Target, a DUF3768 domain-containing protein from Hyphomicrobiales: MVLSQSSDHQRKIAILNDAFRSTFLCGSVCVTAGVHLLGNGFVKAALLAVRDFDRFEDANDPYDEHDFGSLVVLERKLFWKIDYYDPSMTHGSEDPANGEITRRVLTVMLAEEY

Starting binder, a 117-residue nanobody: EVQLVESGGGLVQPGGSLRLSCAASGGTISNSLMGWFRQAPGKEREFVAAIDTGSGIAAYADSVKGRFTISADNSKNTAYLQMNSLKPEDTAVYYCAKLSSYYGNDWGQGTLVTVSS

Co-folded model of the target and the binder:
Amino acid sequence: MVLSQSSDHQRKIAILNDAFRSTFLCGSVCVTAGVHLLGNGFVKAALLAVRDFDRFEDANDPYDEHDFGSLVVLERKLFWKIDYYDPSMTHGSEDPANGEITRRVLTVMLAEEY
Amino acid sequence: EVQLVESGGGLVQPGGSLRLSCAASGGTISNSLMGWFRQAPGKEREFVAAIDTGSGIAAYADSVKGRFTISADNSKNTAYLQMNSLKPEDTAVYYCAKLSSYYGNDWGQGTLVTVSS
């Protein structure tokens, strides 16, 4: 019986995304040039805030996949997102819940860059 | 902050099985994301498995899918990793973690698993 709006498949995607976002393990983490230009201290603060992120809302997470979030770091509004690629990094993954065929990239960007 | 203690590691031959336990104290594992990670000598720590203890839904790294099963017993405040069909490449220190908490992750100190003939 489904007790929520998400499927078991969507929950597996969220688990994989949360594990990746909270540890930065088993995927690629990058920042945009705009974020990078704000300096190493800002980048470090931004990455720590992304690792601690847990405020998923229906407006920003309509499929309950935990692949996007918005936060404020040192008075700058940022977005982060996780994108799913195939192993060759040329197309989107056919199934983000299947790690064999999925490569995850987490990107932190300024809100105005989105 | 939750304290996590892993146990159940040891030496096992290829094809064998082990069950790791992760006992939590100082807080609950209920309604949380519990994970297992491992670090082989000379390599970076890698994800093995995680379970949402509220729903019971689990996700696995590709390299262990079909061989490893993560589970949790909320009443015992303990997470488990059943490891079957072990291979030499599974040799690593295995770490338990409580993930995505408000102040980051809680990690155990690890338990060594050696798979060798």
């Amino acid at each position: 019986m489904v007790l929520s709006q998400s499927s078991d498949h969507q929950r597996k995607i969220a688990i994989l995304n949360d594990a990746f976002r909270s540890t930065f393990l088993c995927g690629s983490v990058c920042v945009t040039a705009g974020v990078h230009l704000l300096g190493n201290g800002f980048v470090k603060a931004a990455l720590l805030a992304v690792r601690d992120f847990d405020r998923f809302e229906d407006a920003n997470d309509p499929y309950d996949e935990h692949d996007f979030g918005s936060l404020v770091v040192l008075e700058r509004k940022l977005f982060w997102k996780i994108d799913y690629y195939d192993p060759s990094m040329t197309h989107g993954s056919e199934d983000p819940a299947n790690g064999e065929i999925t490569r995850r990239v987490l990107t932190v960007m300024l809100a105005e860059e989105y | 902050e939750v304290q996590l203690v892993e146990s159940g590691g040891g030496l096992v031959q290829p094809g064998g099985s082990l069950r790791l336990s992760c006992a939590a104290s100082g807080g609950t594992i209920s309604n949380s994301l519990m994970g297992w990670f491992r670090q082989a000598p000379g390599k970076e720590r890698e994800f093995v498995a995680a379970i949402d203890t509220g729903s019971g839904i689990a996700a696995y790294a590709d390299s262990v899918k079909g061989r490893f099963t993560i589970s949790a017993d909320n009443s015992k405040n303990t997470a488990y990793l059943q490891m079957n069909s072990l291979k030499p490449e599974d040799t690593a220190v295995y770490y338990c973690a409580k993930l995505s908490s408000y102040y980051g992750n809680d990690w155990g100190q690890g338990t060594l698993v050696t798979v060798s003939s």

Residues are numbered sequentially along each chain, not by antibody convention. Nothing here is measured: structures and binding effects alike are computational predictions.

The site centers on a helical stretch of the target, from D8 to T23. The binder's CDR1 and CDR2 meet it around target I15, while CDR3 reaches target A19, R21 and S22. Framework residues F37, R45, F47 and W107 cover target L16, A19, T23 and L25. The starting binder is our first lead.

## Mutant 1: CDR2 and CDR3

What do A50→M, I57→D, L99→Y and S100→Y do to affinity? Binder A50 grazes target I15, and I57 rests against D8, R11, K12 and I15. Binder L99 touches target A19, and S100 hydrogen-bonds to R21.

Result: Predicted affinity falls sharply. No reliable pose emerges. Added bulk and a new charge beside I15 are both plausible causes, but cannot be separated.

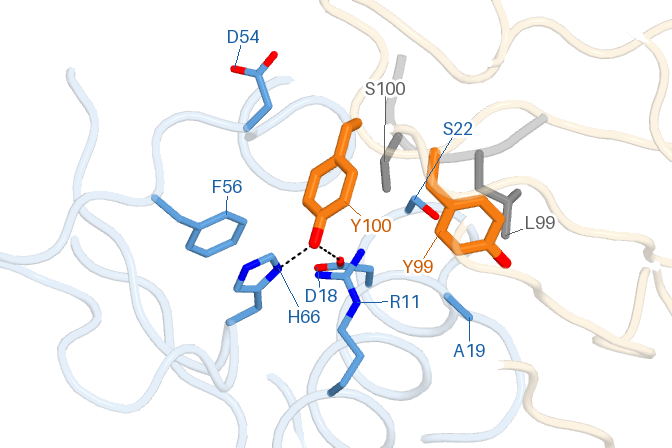
S100→Y and L99→Y near target D18, A19 and S22, with old side chains gray, new ones orange and target residues blue. Each close-up shows one of several predicted models, with close polar atoms joined by dashes; some don't hold up in repeat predictions, and the text doesn't count them.

## Mutant 2: position 57

Is I57→H alone expected to increase affinity? The isoleucine lies against target D8, R11, K12 and I15.

Result: No, a large decrease is expected. The binder has no dependable placement. A flat, polar ring probably suits I15 and the carbon stems of R11 and K12 poorly.

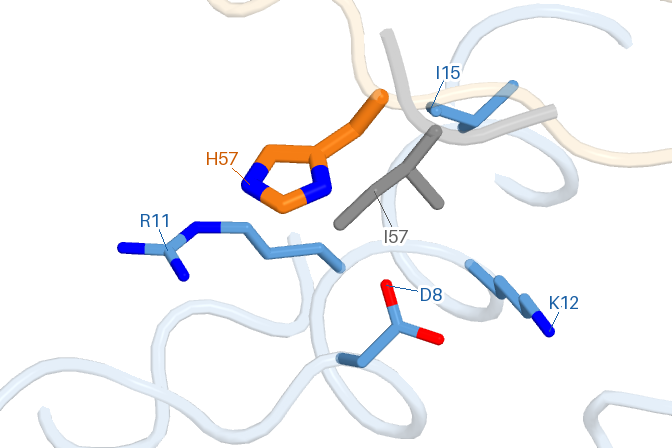
I57→H with target D8, R11, K12 and I15.

## Mutant 3: a charge and aromatics

Do D52→K, S100→Y, Y102→F and Y103→F help or hurt? Binder D52 contacts target I15, and S100 bonds to R21. Binder Y102 skims the target's own D52, while Y103 has no lasting contact.

Result: They hurt predicted binding badly. The pose becomes uncertain. Lysine could be repelled by target R11 and K12, though no edit is tested alone.

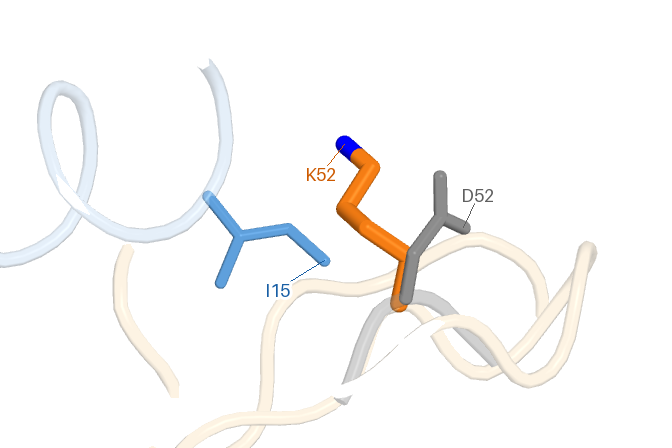
D52→K with target I15.

## Mutant 4: position 101

Is S101→N tolerated without loss of affinity? The serine only brushes target D52.

Result: Yes, predicted affinity is about unchanged, and the edit is not kept. Asparagine hydrogen-bonds to target R21 and the F53 backbone, and lies against F53 and D54. These bonds may merely repay the cost of shedding water.

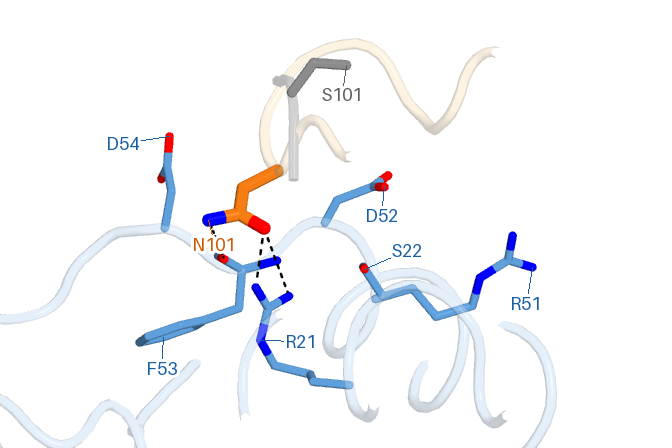
S101→N with target R21, D52, F53 and D54.

## Mutant 5: across the loops

Are L33→F, S55→F, A59→S and G104→L favorable for binding? Binder L33 meets target I15 and D18, and A59 meets I15 and L16. Binder S55 and G104 lightly touch target R11 and D52, respectively.

Result: They are predicted to be strongly unfavorable. No convincing complex forms. The larger side chains may crowd the interface, or serine may be too polar for its spot.

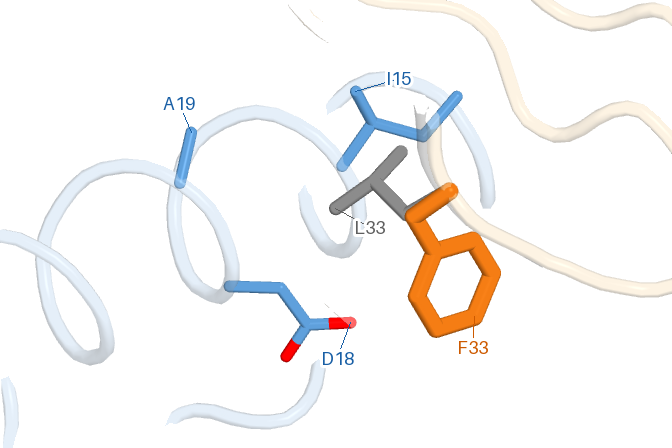
L33→F with target I15, D18 and A19, the mutant overlaid on the earlier design's pose.

## Mutant 6: position 103

How does Y103→H affect affinity? This CDR3 tyrosine has no persistent contact with the target.

Result: Predicted affinity increases, and this becomes the current lead. Histidine makes no lasting contact either, so direct contacts don't explain the gain. A change in loop shape is possible.

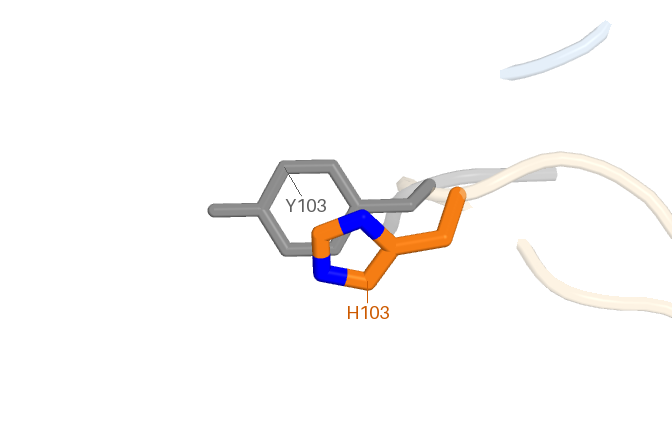
Y103→H, with no target residue near enough to draw.

## Mutant 7: position 50

Should we expect A50→W to raise affinity? The alanine just reaches target I15.

Result: No, a steep drop is expected. No trustworthy pose remains. Tryptophan probably needs more room than exists beside the helix, so a light contact need not mean an empty pocket.

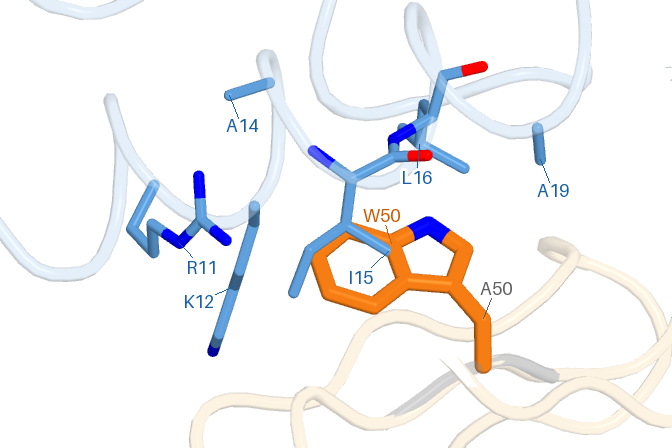
A50→W with target I15, L16 and A19, the mutant overlaid on the earlier design's pose.

## Mutant 8: mostly CDR2

Is binding helped or hurt by A50→G, D52→T, A58→L and Y102→V? In the current lead, binder A50 and D52 graze target I15, A58 grazes K12 and I15, and Y102 grazes target D52.

Result: Predicted binding is hurt severely. Binder T52 sits more firmly on target I15, and W107 gains L25. However, binder F37 loses target T23, A59 loses L16, and the G104 backbone loses a hydrogen bond to target D52. The binder seems to shift at a net cost.

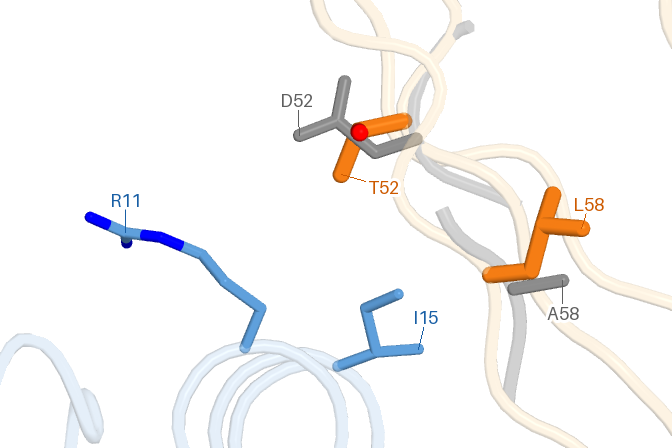
A58→L and D52→T with target R11 and I15.

## Mutant 9: along the helix

Can the binder take L33→H, D52→N, I57→W and N105→I without losing affinity? Binder L33 contacts target I15 and D18, D52 brushes I15, and I57 contacts R11 and I15. Binder N105 rests on target S22 and hydrogen-bonds to its backbone.

Result: No, much of the predicted affinity is lost. The pose is unresolved. Rings on both sides of I15 are suspects, though the blame is not isolated.

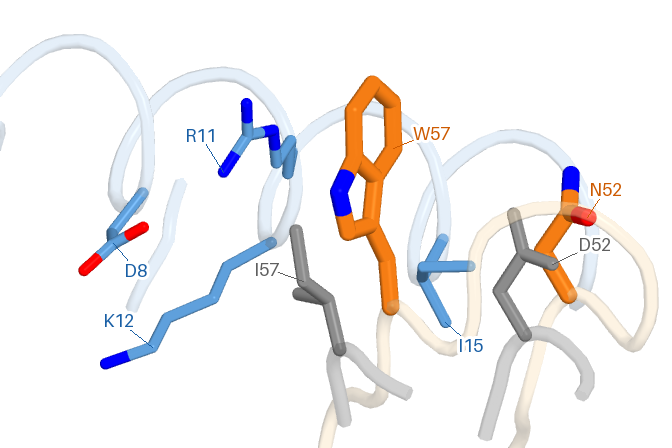
I57→W and D52→N with target D8, R11, K12 and I15.

## Mutant 10: position 57 and CDR3

Are I57→L, S101→N, Y102→K and N105→V favorable or unfavorable? In the current lead, I57 touches target R11 and I15, S101 hydrogen-bonds to D54, Y102 skims D52, and N105 bonds to the S22 backbone.

Result: Favorable, by prediction, and all four join the current lead. Binder L57 spans target D8, R11, K12 and I15, V105 leans on S22, and W107 gains L25. Binder N101 and K102 only brush target D52. Better nonpolar packing may outweigh the lost hydrogen bonds, but no single edit can claim the credit.

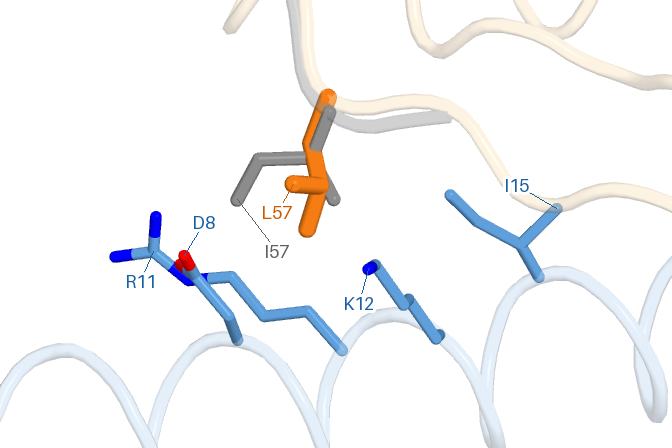
I57→L with target D8, R11, K12 and I15.

## Mutant 11: position 104

What is the effect of G104→L on affinity? The glycine lightly touches target R51 and D52.

Result: Predicted affinity decreases. Leucine adds only a glancing contact with target L48. The loop may depend on glycine's small size or backbone freedom.

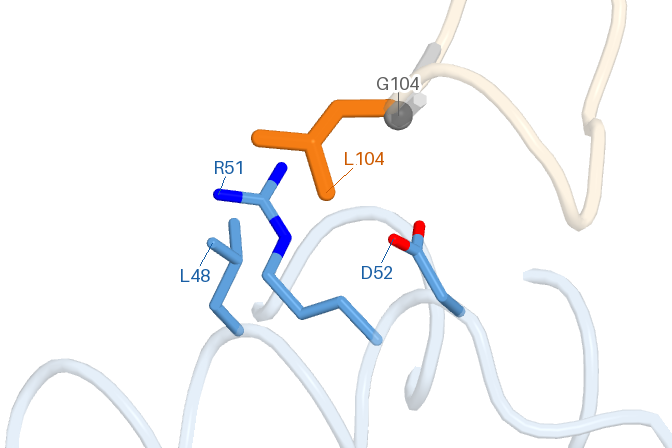
G104→L with target L48, R51 and D52.

## Mutant 12: position 105

Is a gain in affinity expected from V105→L? The valine sits against target S22.

Result: No, a decrease is expected. Though longer, leucine holds no stable contact. Valine's compact shape, branched near the backbone, probably fits this spot better.

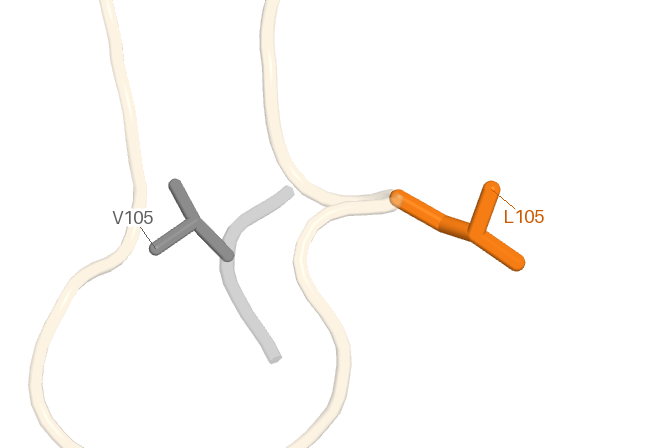
V105→L, with the old binder overlaid on the new pose and no target residue near enough to draw.

## Mutant 13: position 33

Does L33→F on its own help or hurt? The leucine nestles against target I15 and D18.

Result: It hurts predicted binding greatly. The binder no longer settles into a credible pose. Both residues are hydrophobic, so the likely problem is the ring's size and rigidity. This edit could be enough to explain mutant 5.

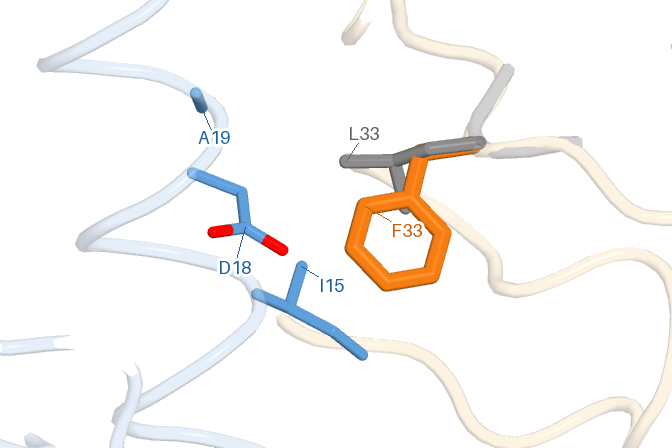
L33→F with target I15, D18 and A19.

## Mutant 14: the CDR3 tip

Are N101→D, K102→G, H103→G and G104→S tolerated? All four binder residues skim target D52, and H103 and G104 also skim R51.

Result: No, predicted affinity drops heavily. Binder G103 gains a backbone-to-backbone hydrogen bond with target D52, but the others make only faint contacts. Binder D101 lies near target D18 and D54, so charge repulsion may contribute, as may a floppier loop.

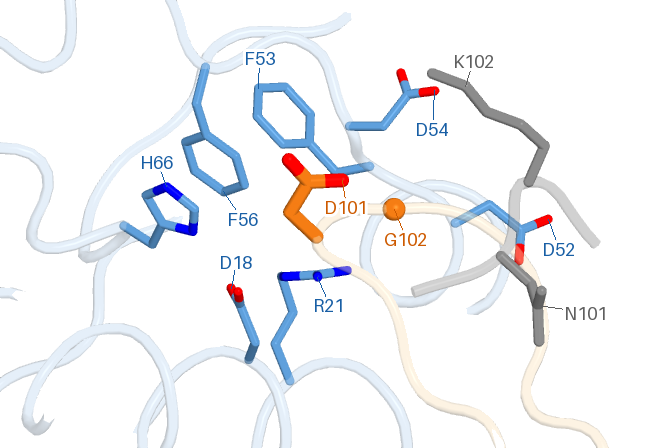
N101→D and K102→G with target D18, R21, D52 and D54, the old binder overlaid on the new pose.

## Mutant 15: an aromatic at 104

Is G104→Y favorable for binding? The glycine sits at the fringe of target R51 and D52.

Result: It is predicted to be very unfavorable. Tyrosine keeps no regular contact with the target. As with leucine, a bulky side chain probably disturbs the loop.

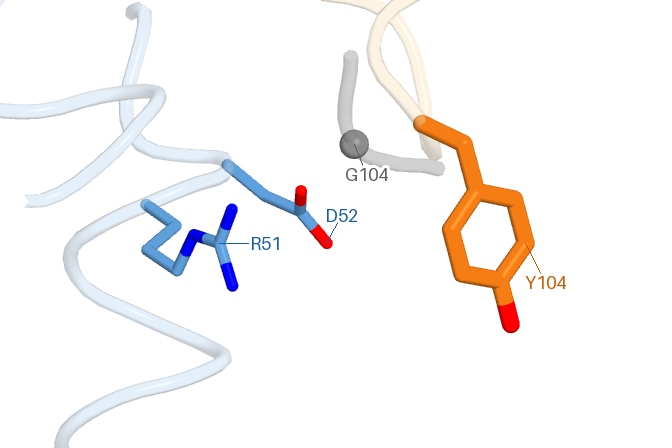
G104→Y with target R51 and D52.

## Mutant 16: position 100

How does S100→V change affinity? The serine originally bonded to target R21, but has no consistent contact in the current lead.

Result: Predicted affinity increases, and the edit is carried forward. Valine presses against target D18, probably adding close packing where there is no longer a hydrogen bond to lose. In this model, binder K102 also forms a salt bridge with target D54.

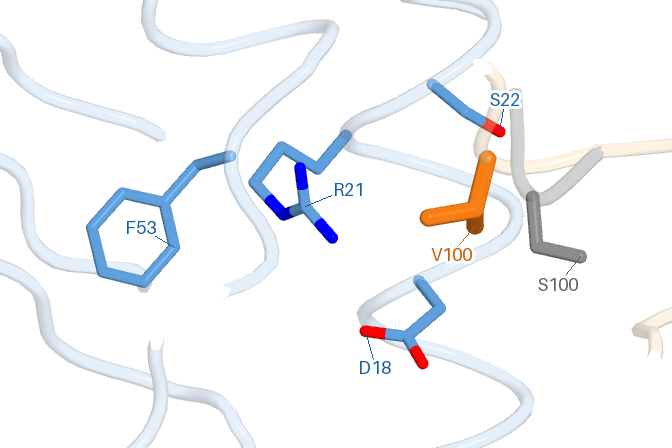
S100→V with target D18, R21, S22 and F53.

## Mutant 17: hydrophobic swaps

Are L57→F, L99→M, V100→I and K102→L expected to increase affinity? Binder L57 covers target D8, R11, K12 and I15, L99 touches A19, V100 touches D18, and K102 pairs with D54.

Result: No, a large decrease is expected. Binder F57 and I100 keep the same partners, and M99 adds target T23. But the salt bridge disappears, binder A59 loses target L16, and binder K65 approaches the like-charged target K12. Any of these could contribute.

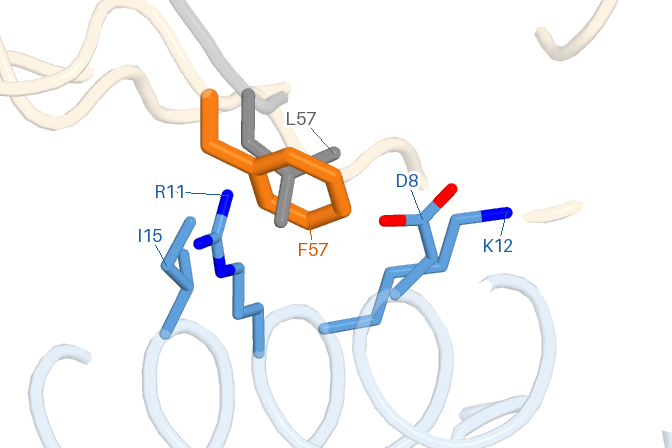
L57→F with target D8, R11, K12 and I15.

## What this target wants

The best design is mutant 16, predicted to bind far better than the start, with a confidently modelled interface. It carries I57→L, S100→V, S101→N, Y102→K, Y103→H and N105→V.

Final sequence: EVQLVESGGGLVQPGGSLRLSCAASGGTISNSLMGWFRQAPGKEREFVAAIDTGSGLAAYADSVKGRFTISADNSKNTAYLQMNSLKPEDTAVYYCAKLVNKHGVDWGQGTLVTVSS

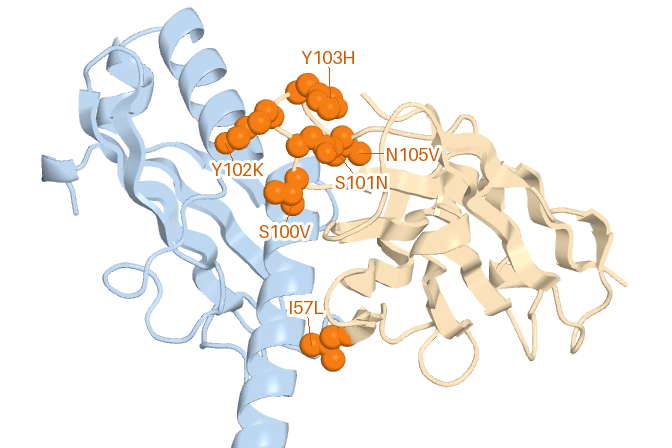
The final complex, with the target pale blue, the binder pale orange and changed side chains as orange spheres.

The predictions favor modest aliphatic side chains along the target's helix. Binder L33, L57 and A59 surround target I15, while L99 meets A19, V100 meets D18, and V105 meets S22 and T23. The unedited framework residues F37, R45, F47 and W107 cover target L16, A19, T23 and L25.

Polar groups fit at the edges, where binder K102 pairs with target D54 and binder D62 hydrogen-bonds to target N98, despite the like-charged E100 nearby. Neither pairing is tested alone. Histidine is preferred to tyrosine at binder position 103, for unclear reasons.

The predictions favor keeping binder A50 and G104 small, and avoiding phenylalanine at 33, histidine at 57 and leucine at 105. On this surface, a close fit appears to count for more than extra bulk.